User: The target, a NUDIX hydrolase, has this sequence: MKTKFEISAGGVVFKKEEGRVFVVLIAVKGGKIWTLPKGLVEKGEKLEDAALREVKEETGVTGQVIGRIDKIELWFFQTENGEKVRHHKIVYYFLIKYTGGDVEEHDWEVDDVRWFEIEEAMEMASYKKDKAILKKAYEMIKSYAESDS
The starting nanobody is: EVQLVESGGGLVQPGGSLRLSCAASGVDLRVILAGWFRQAPGKGREFVATHMVENGKGRTNYADSVKGRFTISRDNAGNSVYLQMNSLRAEDTAVYYCLFLAETLSPYRSMYIYWGQGTQVTVSS

A model of the two together, with the target as the first chain:
């Protein structure tokens, strides 16, 4: 049985408005799944730059990497050309401070992109692992604002 | 800048053994994940093995086709990775590439993926 291995990078993009924290989620799979933006890391590409590129491509927004949040490790099987293939994916997530761009300019392959207040984002995110990333991001955002001020 | 250099490839008879090595040169790196991949002529690149370090603990993963025959390992410094290949078969013939997922140590802690240039392994009687 073949195993496919991939390394991806993605991000939690945040902004603060009137003391409230907002983050970006994307909708995929016909709008049924809300998740974090991410994609494959290219050869020779810095993972932080891959996260920024994928965020820009998928969400239309730009930002500045503040730090690494955590990783998600995924194992699953798919049938490809009549053969069962085992997939091993690792996704590194970065905390990204919003600097510009507009979610209305998102990639055509993404069904929707929206800003959510952080606690609403945790409810909206479809995967438990994404909810965990968002929780950790929130703690980092709180600590970042305190050290920056 | 950083280059990965594979070595240890060559011609071997079925049932024989080879040990591949891969080392990084250039900057100081903390290697988080090291891996081996292979590509036979006319085929896509195939996963072989990975060794990942998390919280000071190593974890390995192998393609089913090599499990029990191949062993991935790293030196104590973590900048070299090895693939011990035993009980080699004709279907193991391929160019073998190493991969590092690594964090630079100075001046910024940035994460990168590095690939090697490849080393040929030929199993033939």
């Amino acid at each position: 049985m073949k195993t496919k291995f991939e390394i991806s990078a993605g991000g939690v993009v945040f902004k603060k408005e009137e003391g409230r924290v907002f983050v970006v989620l994307i909708a995929v799979k016909g709008g049924k799944i809300w998740t974090l933006p991410k994609g494959l890391v290219e050869k020779g590409e810095k993972l932080e730059d891959a996260a920024l590129r994928e965020v820009k491509e998928e969400t239309g927004v730009t930002g500045q990497v503040i730090g690494r949040i955590d990783k998600i490790e995924l194992w699953f099987f798919q049938t490809e050309n009549g053969e069962k293939v085992r997939h091993h994916k690792i996704v590194y997530y970065f905390l990204i401070k919003y600097t510009g761009g507009d979610v209305e300019e998102h990639d055509w392959e993404v069904d929707d992109v929206r800003w959510f207040e952080i606690e609403e984002a945790m409810e909206m995110a479809s995967y438990k692992k994404d909810k965990a990333i968002l929780k950790k991001a929130y703690e980092m955002i709180k600590s970042y604002a305190e050290s920056d001020s | 800048e950083v280059q990965l250099v594979e070595s240890g490839g060559g011609l071997v008879q079925p049932g024989g053994s080879l040990r591949l090595s891969c080392a990084a040169s250039g900057v100081d790196l903390r290697v988080i994940l090291a891996g081996w991949f292979r590509q036979a002529p006319g085929k896509g690149r195939e996963f072989v093995a990975t060794h990942m370090v998390e919280n000071g603990k190593g974890r390995t993963n192998y393609a089913d086709s090599v499990k029990g025959r191949f062993t991935i390992s790293r030196d104590n410094a973590g900048n070299s990775v090895y693939l011990q290949m035993n009980s080699l078969r004709a279907e193991d013939t391929a160019v073998y590439y190493c991969l590092f997922l690594a964090e630079t140590l100075s001046p910024y802690r940035s994460m990168y993926i590095y690939w090697g240039q490849g080393t040929q392994v030929t199993v033939s009687s």
Where do they meet?

Advisor: The nanobody's CDRs and framework cover a strand surface, including target Phe5, Ile7, Ile90 and Tyr92, and reach the target's Val41–Lys46 loop and helical Leu47. Charged target residues, including Lys71 and Glu73, also line the site. Numbering is sequential along each chain, not by an antibody scheme. All structures and binding outcomes here are computed, not measured.

User: Each variant mutates the reference, the best nanobody so far. What do Leu33Arg, Glu54Tyr, Leu99Trp and Met111Val do?

Advisor: Computed binding drops sharply, and no reliable pose emerges. In the reference, CDR1's Leu33 rests on target Phe5, CDR2's Glu54 pairs with target Lys71, and CDR3's Met111 packs against target Leu47, Arg68 and Tyr92. Charge at 33 or shorter reach at 111 could spoil that packing, but the effects are inseparable.

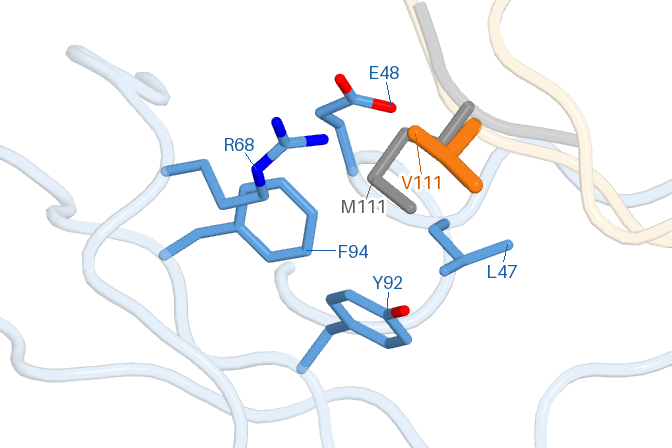
Met111Val overlaid on the reference's pose near target Leu47, Arg68 and Tyr92, with the old side chain gray, the new orange and target residues blue. Each close-up shows one of several predicted models, with close polar atoms joined by dashes; the description keeps to bonds found in a majority of the models.

User: And Ile32Leu, Thr50Lys, Met111Gln and Tyr112Gly?

Advisor: This variant is predicted to diminish binding greatly, and its placement is uncertain. CDR2's Thr50 normally touches target Phe5, and CDR3's Tyr112 lies against target Lys46. Lysine and glutamine may be too polar for the packing at 50 and 111.

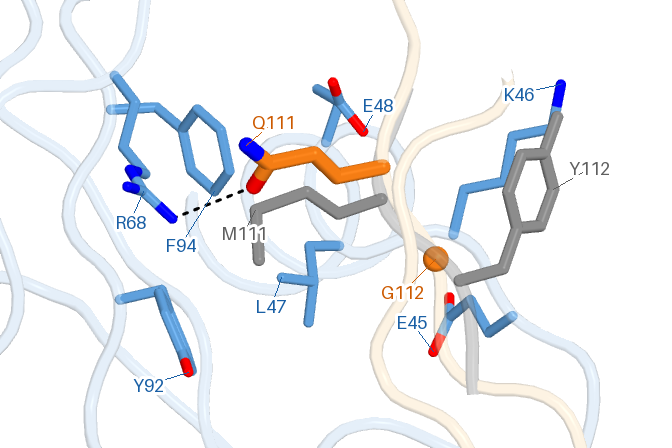
Met111Gln and Tyr112Gly beside target Lys46, Leu47 and Tyr92.

User: What about Tyr112Gln alone?

Advisor: It is expected to enhance affinity and becomes the reference. Glutamine only grazes target Gly44 through Leu47, and framework Trp115 loses contact with target Lys43. A flexible polar side chain may suit this loop, though the contacts don't explain the gain.

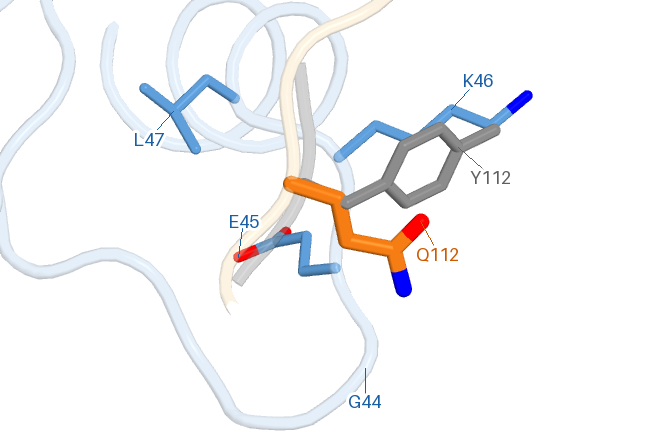
Tyr112Gln beside target Gly44, Glu45, Lys46 and Leu47.

User: How do Leu33Val, Arg59His, Arg109Ile and Met111Arg fare?

Advisor: Computed binding goes far down, leaving no dependable pose. CDR2's Arg59 had a salt bridge to target Glu73, which mostly neutral histidine is unlikely to preserve. Arginine at 111 would also bring positive charge near target Arg68. Either could contribute.

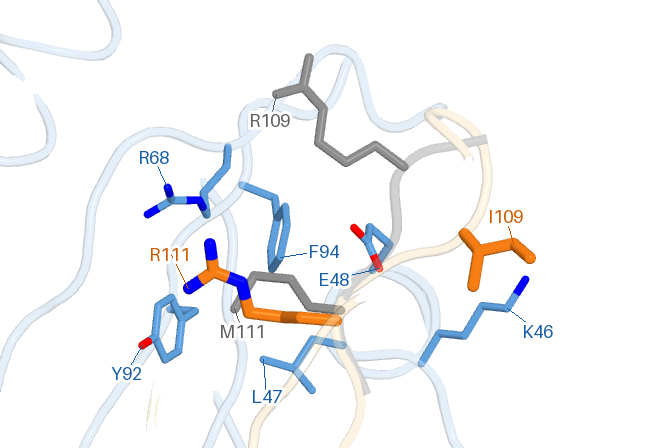
Met111Arg and Arg109Ile overlaid on the reference's pose near target Leu47, Glu48 and Arg68.

User: What happens with Thr50Ser and Ser110Thr?

Advisor: The pair is expected to reduce affinity. CDR3's position 110 still touches target Lys46, but Ser50 loses contact with target Phe5. Threonine's missing methyl group is the likelier cause.

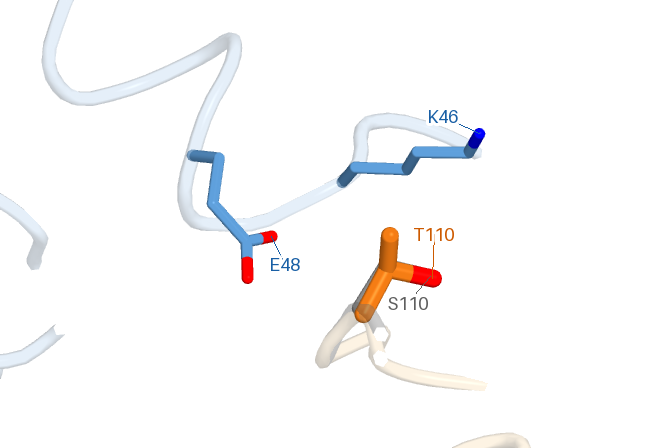
Ser110Thr beside target Lys46 and Glu48.

User: And Ile32Val, Leu33Tyr, Glu54Asp and Leu101Ile?

Advisor: Predicted binding goes down. Tyr33 keeps target Phe5, adds target Ile90 and hydrogen-bonds to target His88, while Val32 meets target Tyr92. However, CDR3's Leu101 touched target Ile7, Leu47 and Tyr92, and isoleucine misses Leu47. That gap may outweigh the added contacts.

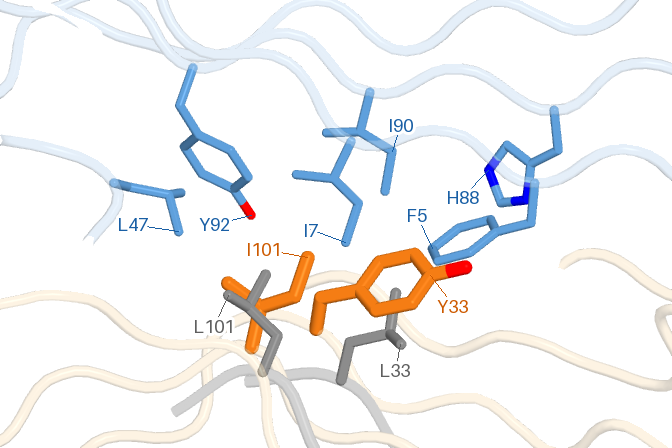
Leu101Ile and Leu33Tyr among target Phe5, Ile7, Leu47, His88 and Tyr92.

User: What do Leu33Ile and Glu54Asp give?

Advisor: They are predicted to boost binding, and both enter the reference. Ile33 still rests on target Phe5, and Asp54 retains the salt bridge to target Lys71, which binder Met52 stops touching. A subtly better fit is possible, but the contacts single out neither mutation.

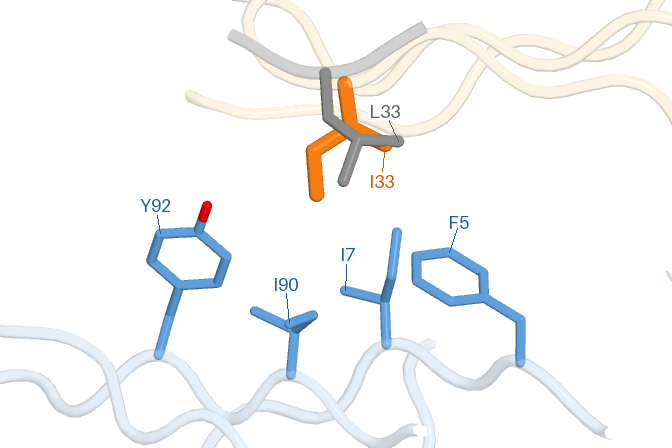
Leu33Ile near target Phe5, Ile7, Ile90 and Tyr92.

User: How about Thr50Gln with Leu101Gln?

Advisor: Expected affinity falls steeply, and the complex cannot be modelled with confidence. Both mutations put polar amides where the binder met hydrophobic surface, at target Phe5 and around target Ile7. Burying amides without hydrogen-bond partners is probably costly.

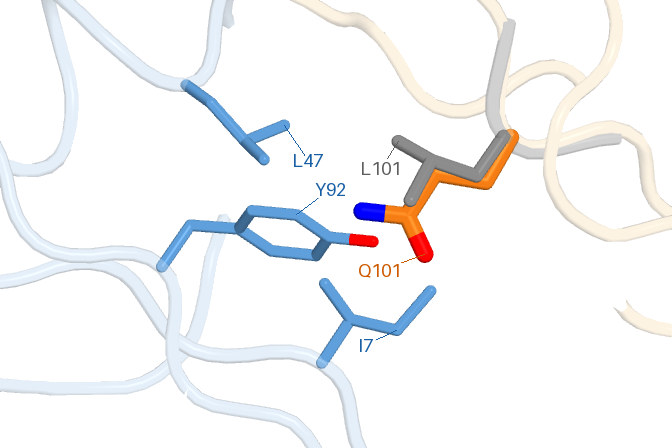
Leu101Gln overlaid on the reference's pose near target Ile7, Leu47 and Tyr92.

User: And Met52Glu, Met111Glu, Gln112Tyr and Ile113His?

Advisor: These are predicted to diminish binding severely, with no trustworthy pose. CDR2's Met52 covered target Ile90, and CDR3's Ile113 covered target Ile7 and Val41. These and Met111 all become charged or polar, plausibly disrupting hydrophobic packing, while the earlier favorable mutation at 112 is reversed.

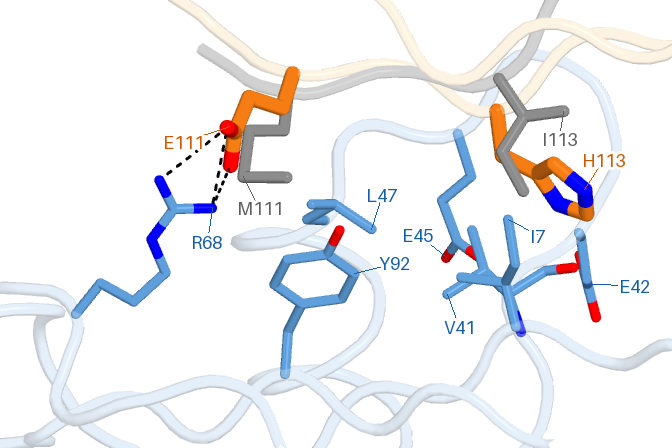
Met111Glu and Ile113His near target Ile7, Val41, Leu47 and Tyr92.

User: What comes of Asp54Tyr, Arg59Thr, Ser110Asp and Ile113Leu?

Advisor: Computed binding is essentially unchanged, so the reference stays. The salt bridges to target Lys71 and Glu73 disappear, but Asp110 forms one with target Lys46. Leu113 gives up target Ile7 while making backbone hydrogen bonds with target Gly44 and Glu45. Gains and losses may cancel.

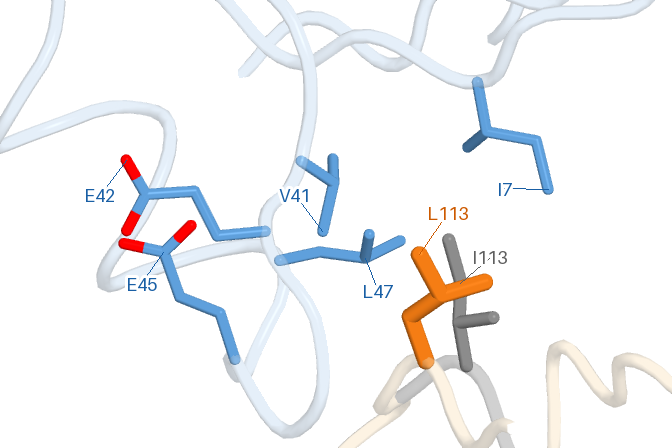
Ile113Leu beside target Ile7, Val41 and Glu45.

User: What does Ser110Glu do by itself?

Advisor: Expected affinity holds level, and the mutation is not kept. Where serine barely reached, glutamate forms a salt bridge with target Lys46, but it also approaches target Glu48. That repulsion may offset the attraction, and framework Tyr62 loses a hydrogen bond to target Arg86.

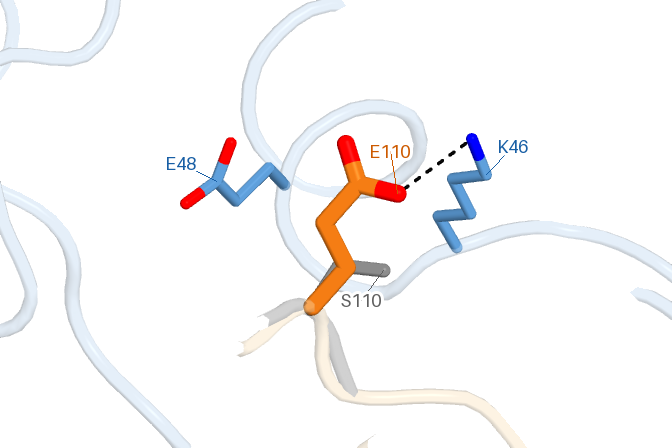
Ser110Glu beside target Lys46 and Glu48.

User: And Thr50Lys, Val53Trp, Leu99Ile and Leu101Trp?

Advisor: Computed binding goes down heavily, without a credible pose. Val53 and Leu99 only brushed the target, whereas Thr50 and Leu101 packed against it. Charge beside target Phe5, or a bulky ring crowding target Ile7, Leu47 and Tyr92, could be responsible.

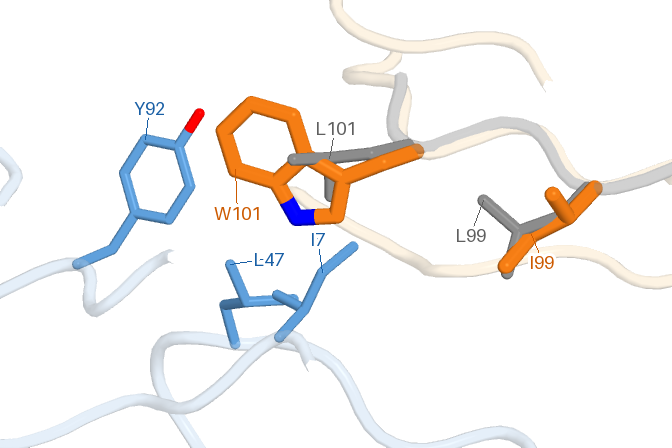
Leu101Trp and Leu99Ile overlaid on the reference's pose near target Ile7, Leu47 and Tyr92.

User: How do Met52Ile and Met111Leu compare?

Advisor: Predicted binding stays about the same, so neither is adopted here. Ile52 touches target Ile90 only lightly. Leu111 preserves methionine's packing and its backbone hydrogen bond to target Leu47, suggesting that this position accepts another hydrophobic side chain with enough reach.

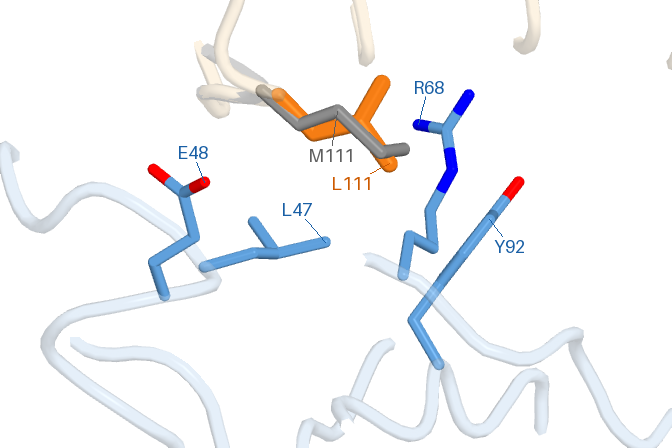
Met111Leu among target Leu47, Glu48, Arg68 and Tyr92.

User: What about Met52Trp, Gly58Ala, Ser110Pro and Met111Leu?

Advisor: The variant is expected to reduce affinity substantially. Trp52 leaves target Ile90 for target Glu73, Trp75 and His88, and the salt bridges from binder Asp54 and Arg59 vanish. Leu111 keeps its contacts and was tolerated before. Tryptophan's bulk may disturb CDR2, though Ala58, or Pro110 against target Lys46 and Glu48, could also matter.

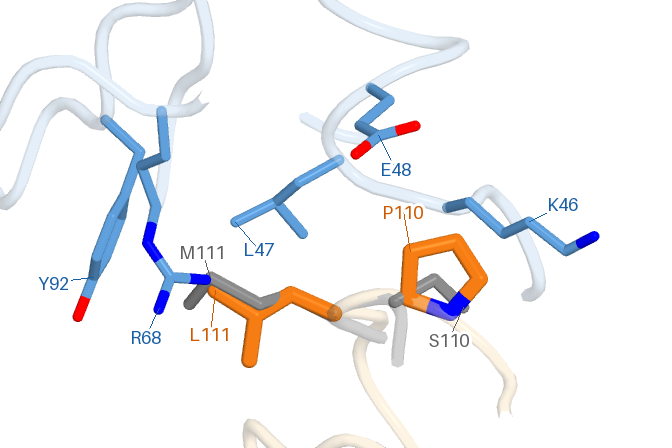
Met111Leu and Ser110Pro near target Lys46, Leu47 and Glu48.

User: And Asp28Ser, Met52Ile, Ser110Glu and Ile113Leu?

Advisor: Computed binding goes up, making this the reference. Ile52 packs on target Ile90, and Glu110 pairs with target Lys46. Leu113 and Gln112 hydrogen-bond to the target loop's backbone, while binder Ile33 picks up the target Ile7 contact that position 113 loses. CDR1's Ser28 makes no stable contact, but binder Arg30 no longer sits near like-charged target Arg68. The other three mutations each appeared in neutral variants, so the gain may need Ser28 or the combination.

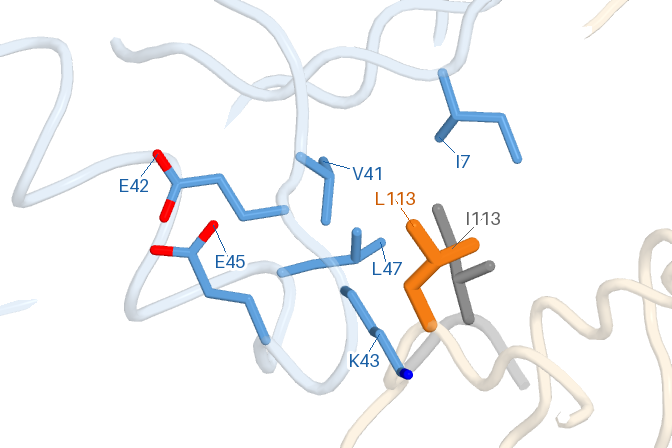
Ile113Leu beside target Ile7, Val41, Lys43 and Glu45.

User: Which design is best overall?

Advisor: That last variant, with a confidently modelled interface and far stronger predicted binding than the start. It carries Asp28Ser, Leu33Ile, Met52Ile, Glu54Asp, Ser110Glu, Tyr112Gln and Ile113Leu.
Its sequence is: EVQLVESGGGLVQPGGSLRLSCAASGVSLRVIIAGWFRQAPGKGREFVATHIVDNGKGRTNYADSVKGRFTISRDNAGNSVYLQMNSLRAEDTAVYYCLFLAETLSPYREMQLYWGQGTQVTVSS

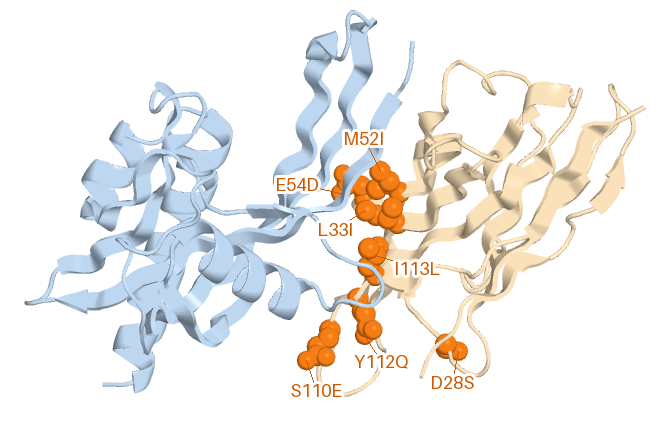
The final complex, with the target pale blue, the binder pale orange and side chains that differ from the start as orange spheres.

User: What does this target want from a binder?

Advisor: The predictions favor close hydrophobic packing. Binder Ile33, Phe37, Phe47 and Thr50 gather around target Phe5, and Ile52 covers target Ile90. Binder Leu101 and methionine or leucine at 111 meet target Leu47 and Tyr92.

Along the target's loop, they favor glutamine over tyrosine at binder position 112 and accommodate leucine at 113, with hydrogen bonds to the target backbone. Binder Asp54, Arg59 and Glu110 complement target Lys71, Glu73 and Lys46, although an added salt bridge need not improve predicted affinity.

They disfavor charge at binder positions 33, 50, 52 and 111, glutamine at 50, 101 and 111, tryptophan at 52 and 101, and shortening Thr50 or Met111 to serine or valine, respectively. These warnings come from combined mutations, so each individual penalty remains an inference.